Client: What is the target, and how does the starting design sit on it?

Consultant: The target is primosomal replication protein N from Betaproteobacteria, and the binder is a nanobody. The structures and changes in binding described here are all computed, and none is measured.

Client: The target sequence is: MSSTTLEANQLVIAGEVVQIAELRYTPAGIPLLSFTLQHISEKTEAGMQRRVECAVPVMAMGSIAEQHKHLKEGTRARAAGFLAKRSMKSTQLVLHITTLEII

The starting nanobody, numbered sequentially and not by an antibody scheme, is: QVQLQESGGGLVQAGGSLRLSCAASRSISNLLMENWYRQPPGMQRELVATILYFGMTDYADSVKGRFTISRDRARNTVYLQMNSLKPEDTGVYYCNAMVWSASGVALEQYWGQGTQVTVSS

Predicted structure:
């Protein structure tokens, strides 16, 4: 697909759901769901096997958040979305998801 | 610690306008969203307007089309422009900021002290 310069921003990651924040709503009822995906995998890098472990903060808004409002800690899931700053002045990133697949 | 201070309240006749300001004592790290709540006389505080950190806004049905929330990052100030005011809009208006904790797993809230808005018929 055609794109403008630097349009690529897509991340897919699987992990275990941990640390779900309390569900919040905007005045018109748009749900906001936040949690962390704990990822653990084994990768080959530079010819060597290594363990990769990271915690990815996730934000869901709107229909995706409504669909998963009953999400439980311990659920294994694959998330896809885009990275954005956690806030306008943060150096930390959060994954704003557009899909979440329970696995 | 961030302190929030509202201003701009007062007495206004129905149909009039007011602009509320909420100044933060410093820029807010890890901001998720800023809110305006109101508490009518004898009633519970209600959420009327939200602005998310990336600029998306949303409003309660009772004020939609009449109220506008906006942010001036340079002044660390959030505004609520209130037009076509009705007696039902009378109450104490509070600004609120929701901020991620340092650990990133909890939301913390900061509240202003409130400013009175009285709309006479």
């Amino acid at each position: 697909m055609s794109s403008t310069t630097l349009e690529a921003n897509q991340l897919v990651i699987a992990g275990e759901v941990v640390q779900i924040a309390e569900l919040r709503y905007t005045p018109a009822g748009i749900p906001l769901l936040s949690f962390t995906l704990q990822h653990i995998s084994e990768k080959t890098e530079a010819g060597m096997q290594r363990r990769v472990e990271c915690a990815v903060p996730v934000m869901a808004m709107g229909s995706i958040a409504e669909q998963h409002k009953h999400l439980k800690e311990g659920t294994r899931a694959r998330a896809a979305g885009f990275l954005a700053k956690r806030s306008m002045k943060s150096t930390q990133l959060v994954l704003h998801i557009t899909t979440l697949e329970i696995i | 610690q961030v302190q929030l201070q509202e201003s701009g309240g007062g007495l206004v006749q129905a149909g009039g306008s007011l602009r509320l300001s909420c100044a933060a004592s410093r820029s807010i790290s890890n901001l998720l969203m800023e809110n305006w709540y109101r508490q009518p006389p004898g009633m519970q505080r209600e959420l009327v307007a939200t602005i998310l950190y990336f600029g998306m806004t949303d409003y309660a049905d009772s004020v939609k089309g009449r109220f506008t929330i906006s942010r001036d990052r340079a002044r660390n100030t959030v505004y609520l422009q209130m037009n076509s005011l009705k007696p039902e809009d009378t109450g104490v208006y509070y600004c609120n900021a929701m901020v991620w904790s340092a650990s990133g797993v909890a939301l913390e809230q900061y509240w202003g002290q409130g400013t009175q808005v009285t709309v006479s018929s």

Consultant: The nanobody's CDR2 lies against target residues Thr26 to Ala28 and Met61, and reaches the stretch from Lys85 to Met88. CDR1 meets target Leu32, Ser87 and Lys89, while CDR3 touches Gln19, Arg24 and Arg86, among others.

Client: Binder Phe54 packs against target Met61, and the backbone of binder Gly104 hydrogen-bonds to target Arg86. Quick sanity check on F54L with G104N: gain, loss, or wash?

Consultant: A predicted loss. The mutant has no reliable placement on the target, and with two substitutions at once, neither can be singled out.

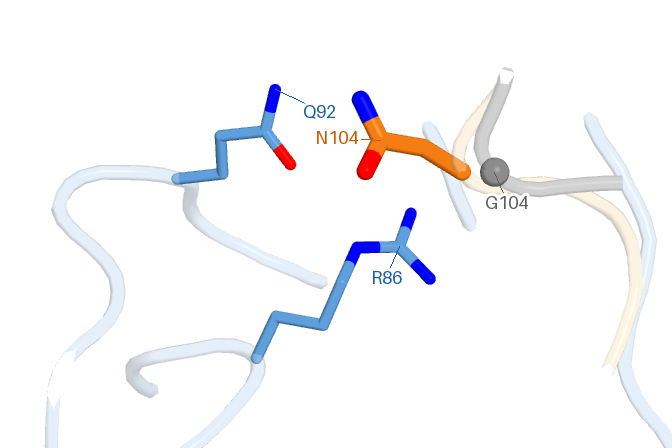
G104N beside target Arg86 and Gln92, with the old side chain in gray, the new one in orange and target residues in blue. Here and below, any dashes link polar atoms that lie close in one sampled model; the text counts only contacts that most of the models share.

Client: Binder Tyr53 lies along target Lys85 to Met88, hydrogen-bonding to His96 and the Lys85 backbone. So if I introduce Y53F, does binding go down?

Consultant: Yes, predicted binding drops, and the pose becomes uncertain. Only the hydroxyl is removed, which suggests that a ring here needs its polar tip.

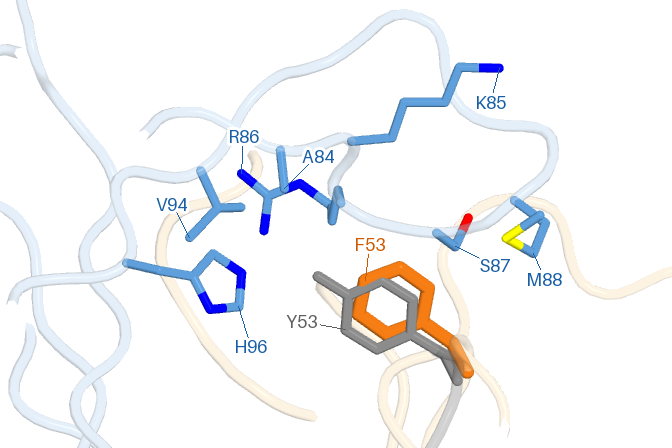
Y53F with target Lys85 to Met88 and His96.

Client: Binder Val105 rests against target Gln19. Tell me if V105N compromises binding.

Consultant: No, modelled binding is intact. Asn105 rests on Gln19 too, so this contact apparently accepts a small polar side chain as readily as a nonpolar one.

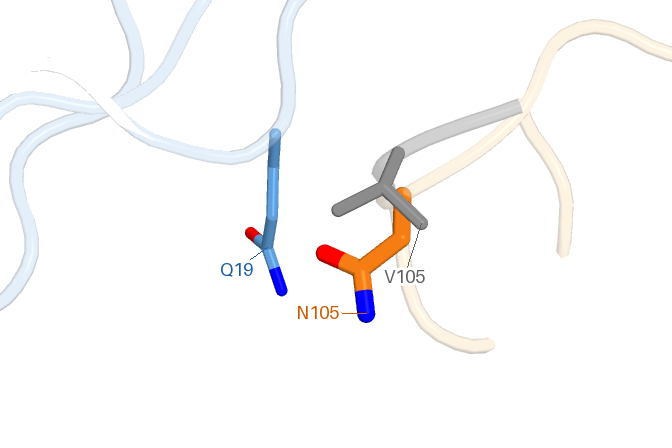
V105N next to target Gln19.

Client: Binder Tyr59 only grazes target Pro27 and Ala28. Does the Y59M variant still hold onto the target as well as before?

Consultant: Yes, about as well, by the prediction. Met59 is equally peripheral, which probably explains the tolerance, though binder Trp100 loses touch with target Ala21. The parent sequence, meaning the best so far, is still the starting one.

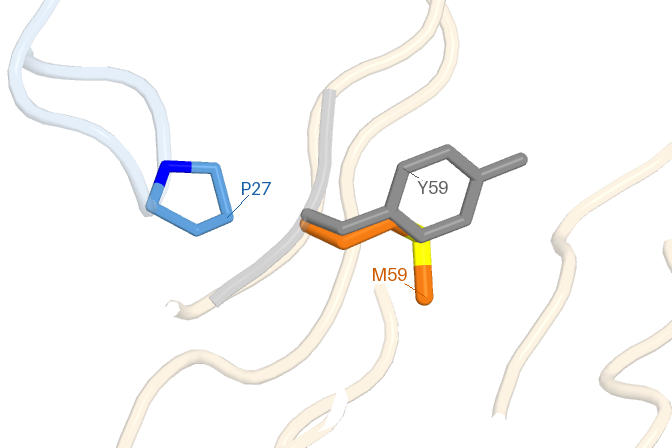
Y59M near target Pro27.

Client: Binder Met56 contacts target Met61, and binder Met98 contacts target Arg24. What about M56F with M98I: gain, loss, or wash?

Consultant: A predicted gain, and this mutant becomes the parent sequence. Phe56 reaches both Ile30 and Met61 on the target, while Ile98 stays on Arg24. Binder Leu107 picks up target Ala21 as Trp100 leaves it, and binder Phe54 eases off Met61. A broad ring plausibly suits the hydrophobic patch, but either substitution could be responsible.

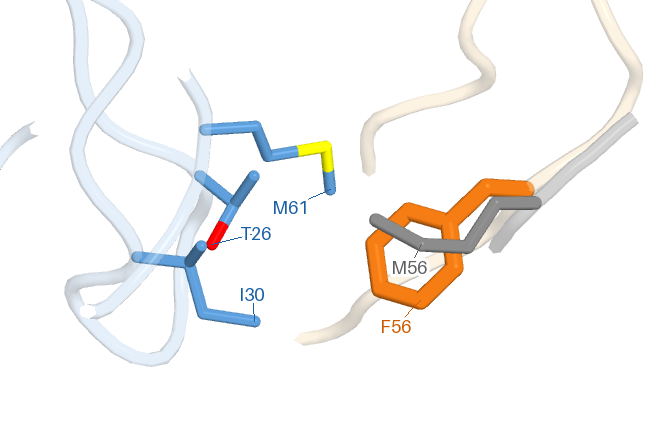
M56F with target Thr26, Ile30 and Met61.

Client: Phe56 now covers target Ile30 and Met61. If I introduce F56E, does binding go down?

Consultant: Yes, the computed drop is large, and no dependable pose remains. A carboxylate against two greasy side chains would likely shed water without gaining a polar partner.

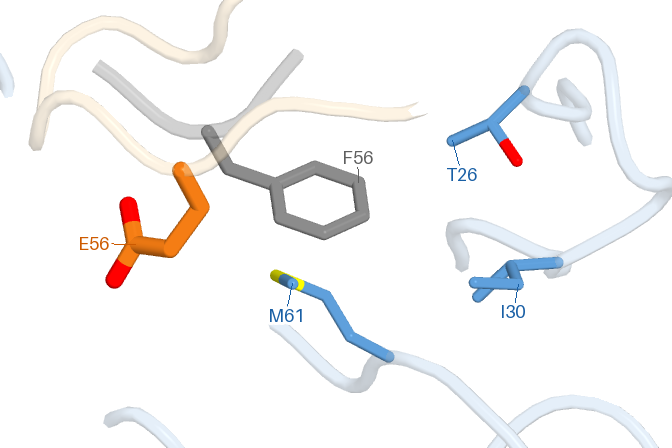
F56E with target Thr26, Ile30 and Met61.

Client: Binder Ser27 hydrogen-bonds to target Lys89, and Gly104 has its backbone bond to target Arg86. Tell me if S27P with G104R compromises binding.

Consultant: Yes, predicted binding is badly compromised, and the placement is unclear. Proline removes a hydroxyl and restricts the backbone, while arginine brings positive charge near Arg86. Either could be the cause.

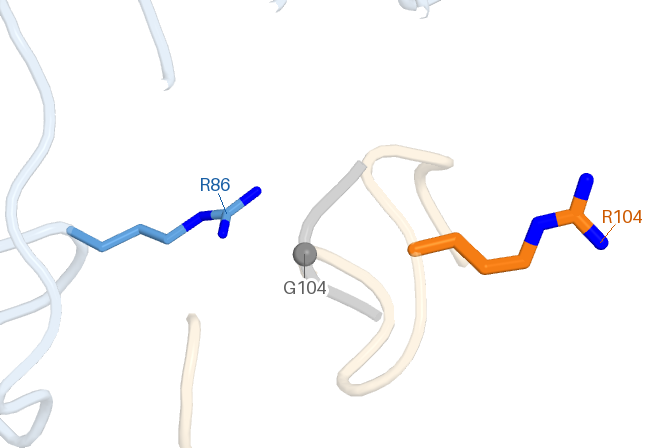
G104R beside target Arg86.

Client: Take Gly104 alone, with that same bond to target Arg86. Does the G104H variant hold on as well as before?

Consultant: Yes, about as well in the model. His104 keeps the backbone bond, and also packs against and hydrogen-bonds to target Gln92. Glycine is evidently not required, but the extra contacts bring no clear benefit, so the parent sequence keeps it.

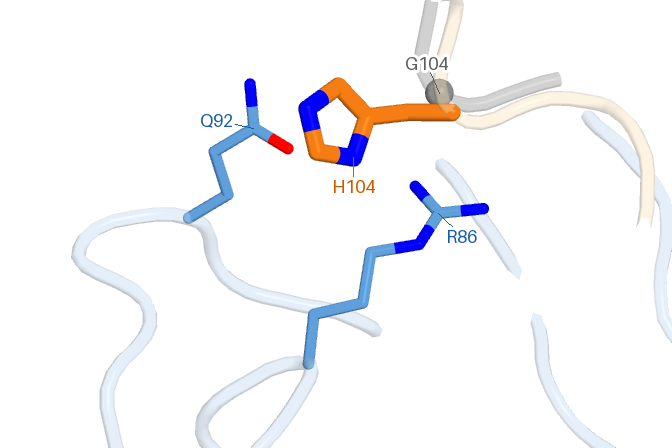
G104H with target Arg86 and Gln92.

Client: Binder Met33 leans on target Leu32. Quick check on M33V: gain, loss, or wash?

Consultant: A large predicted loss, with no trustworthy pose. Valine is shorter and branches near the backbone, so it may fill the space poorly or disturb the nanobody's own packing.

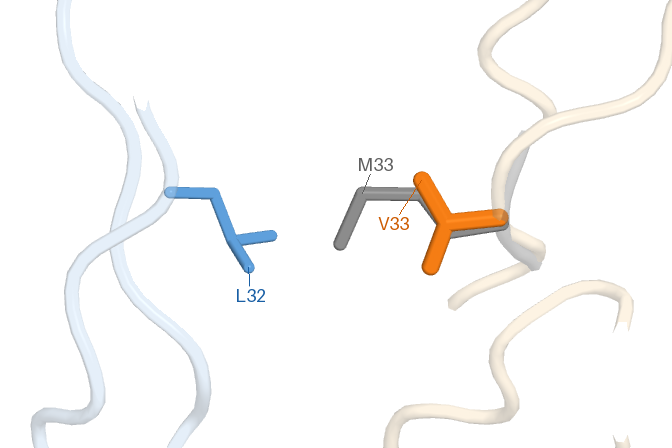
M33V next to target Leu32.

Client: In the parent sequence, binder Phe54 only brushes target Met61 and His96. If I introduce F54L by itself, does binding go down?

Consultant: Yes, it is predicted to drop sharply, and the nanobody finds no convincing position. Such light contacts don't explain so large an effect.

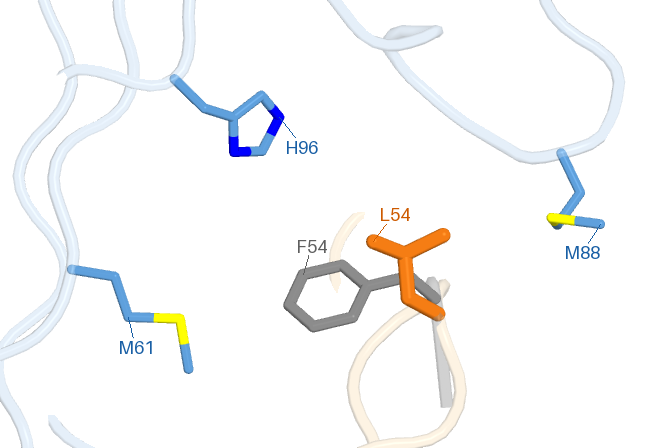
F54L with target Met61, Met88 and His96.

Client: Back to binder Tyr53, lying along target Lys85 to Met88 and bonded to His96. Tell me if Y53R compromises binding.

Consultant: Yes, severely, according to the prediction, and the pose is unresolved. Arginine can donate hydrogen bonds, but its positive charge may be unwelcome near target Lys85 and Arg86.

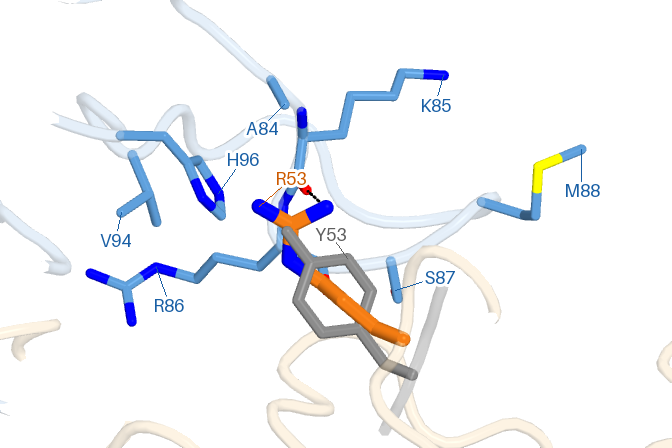
Y53R with target Lys85 to Met88 and His96.

Client: Binder Gln109 makes only glancing contact with target Arg24. Does the Q109D variant hold on as well as before?

Consultant: Yes, and predicted binding is much better, making this the new parent sequence. Asp109 forms a salt bridge with Arg24, the likely source of the gain. Binder Leu107 now packs on that arginine too, and Trp100 regains target Ala21, although binder Met33 loses target Leu32.

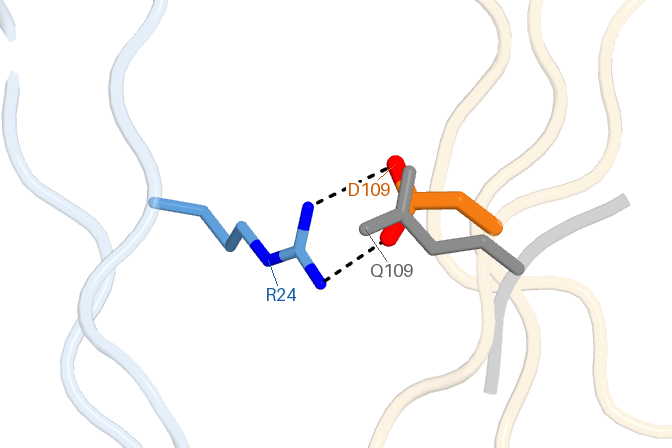
Q109D beside target Arg24.

Client: Binder Asn30 now scarcely reaches target Ser87. Is N30D a gain, a loss, or a wash?

Consultant: A predicted wash, so it isn't kept. Asp30 makes a salt bridge with target Arg86 and a hydrogen bond to Ser90. Binder Leu31 gains a backbone bond to target Ser87, and binder Trp100 and Ser101 gain bonds to Arg86, while Trp100 leaves Ala21. The cost of stripping water from these polar groups may cancel the benefit.

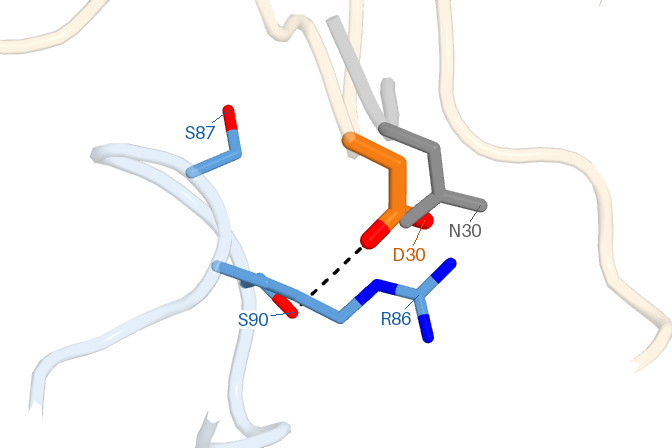
N30D with target Arg86, Ser87 and Ser90.

Client: Binder Ile98 packs against target Arg24, and binder Leu107 against Ala21 and Arg24. If I introduce I98P with L107P, does binding go down?

Consultant: Yes, modelled binding falls steeply. Pro98 still touches Arg24, but Pro107 keeps only Ala21. Binder Gly104 loses its bond to target Arg86, Trp100 leaves Ala21, and Tyr53 trades packing on target Met88 for His96, though Met33 recovers target Leu32. Prolines lack a backbone NH and may distort CDR3, but their separate effects are unknown.

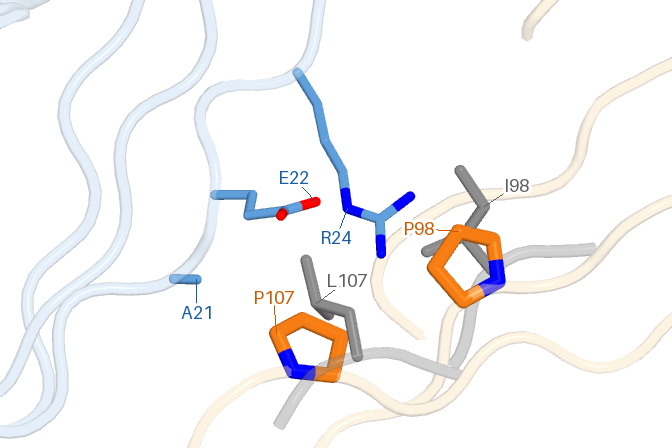
I98P and L107P with target Ala21, Glu22 and Arg24.

Client: Binder Phe56 sits on target Ile30 and Met61. Binder Asp58 packs along target Thr26 to Ala28, hydrogen-bonding to Thr26 and the Ala28 backbone. Tell me if F56Y with D58N compromises binding.

Consultant: Yes, the predicted damage is large. Tyr56 loses Ile30, and Asn58 keeps both hydrogen bonds but stops packing on Ala28. A hydroxyl may suit the hydrophobic patch poorly, or the lost charge may matter; this mutant can't separate the two.

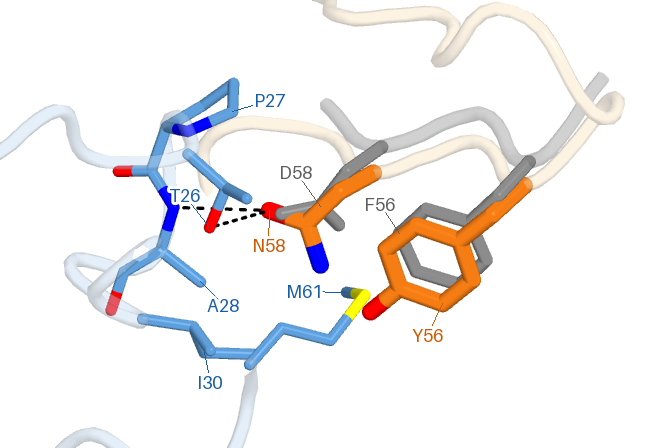
F56Y and D58N with target Thr26 to Ala28, Ile30 and Met61.

Client: Binder Leu31 skims target Arg86 and Ser87. Does the L31V variant hold on as well as before?

Consultant: Yes, computed binding is much the same. Val31 skims only Ser87, binder Phe54 gains target Met61, and Trp100 loses target Ala21. The leucine side chain probably contributes little, and the parent sequence is unchanged.

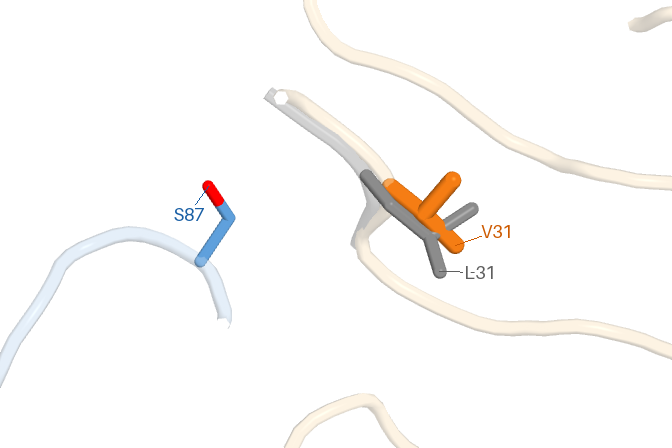
L31V near target Ser87.

Client: Binder Tyr53 still spans target Lys85 to Met88 and bonds to His96, and binder Phe54 now packs on His96. Y53D with F54S: gain, loss, or wash?

Consultant: A predicted wash, and it isn't carried forward. Asp53 touches target Ser87 and hydrogen-bonds to the Met88 backbone, Ser54 has no lasting contact, and binder Ser27 loses its bond to target Lys89. So neither ring is indispensable in this combination. An acid may suit this basic stretch well enough to compensate, though the pairing and the changed parent sequence leave that uncertain.

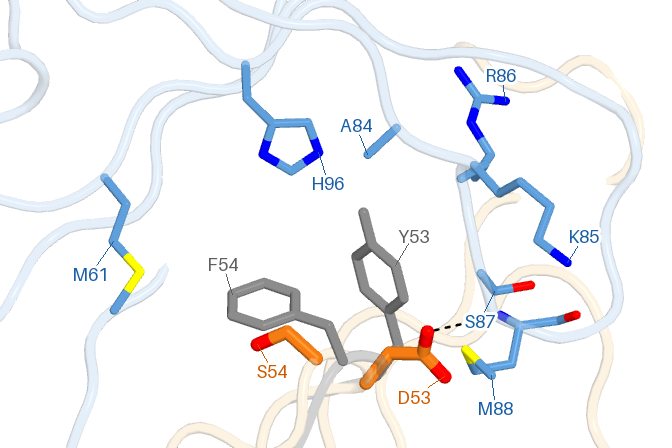
Y53D and F54S with target Met61, Lys85 to Met88 and His96.

Client: Binder Asp58 has its packing along target Thr26 to Ala28 and its two hydrogen bonds there. If I introduce D58S alone, does binding go down?

Consultant: Yes, predicted binding drops. Ser58 keeps the Thr26 bond and still touches Thr26 and Pro27, but loses Ala28 entirely. Aspartate seems to fit this turn through both its reach and its carboxylate.

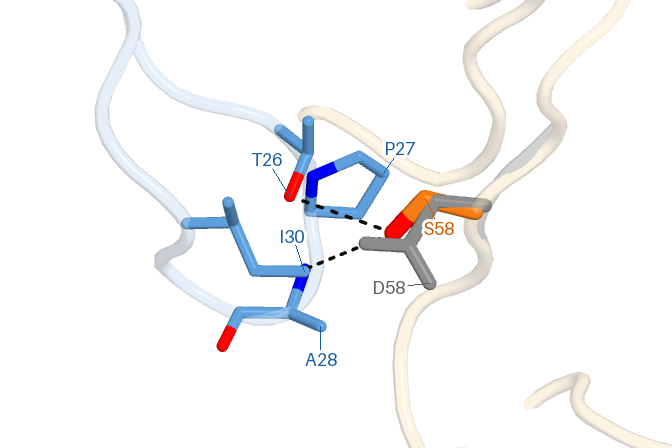
D58S with target Thr26 to Ala28 and Ile30.

Client: Binder Ala102 has no persistent contact with the target. Tell me if A102G compromises binding.

Consultant: It doesn't; it is predicted to strengthen it, and the substitution is kept. Gly102 only just reaches target Arg86, but binder Trp100 now hydrogen-bonds to that residue's backbone, and binder Ser103 bonds to it through its own. Binder Leu31 gains a backbone bond to target Ser87, while Trp100 leaves Ala21. Glycine may let CDR3 settle more comfortably, although similar bonds appear with N30D without a gain.

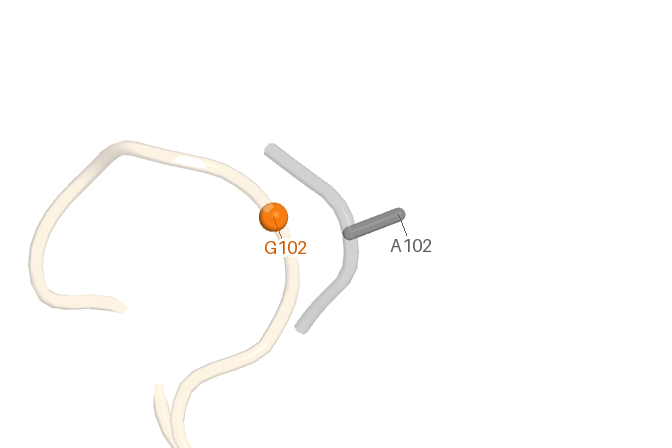
A102G, with no target residue close enough to be drawn.

Client: Which design is best overall?

Consultant: The one carrying M56F, M98I, Q109D and A102G. Its predicted binding is far better than the starting design's, and its interface is modelled with confidence.

Its sequence is: QVQLQESGGGLVQAGGSLRLSCAASRSISNLLMENWYRQPPGMQRELVATILYFGFTDYADSVKGRFTISRDRARNTVYLQMNSLKPEDTGVYYCNAIVWSGSGVALEDYWGQGTQVTVSS

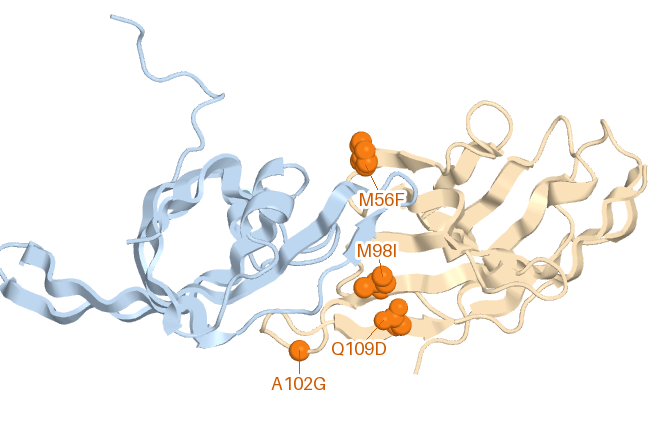
The final complex, with the target in pale blue, the binder in pale orange and side chains that differ from the start as orange spheres.

Client: So what does this target want from a binder?

Consultant: The predictions favor an acid at binder position 109 facing target Arg24, with nonpolar Ile98 and Leu107 packed alongside. They favor a hydrophobic side chain at 56, with phenylalanine covering target Ile30 and Met61, and aspartate at 58 against target Thr26 to Ala28. The target's Lys85 to Met88 stretch is held by binder Tyr53, Trp100 and backbone hydrogen bonds, apparently helped by glycine at 102. Aspartate at 53 is tolerated when paired with serine at 54.

They disfavor an acid at 56, serine at 58, phenylalanine or arginine at 53, valine at 33 and leucine at 54. The pairs I98P with L107P, S27P with G104R, and F56Y with D58N are also ones to avoid. Binder positions 31, 59 and 105 accept the substitutions tried, and added polar contacts at 30 or 104 bring no clear predicted gain.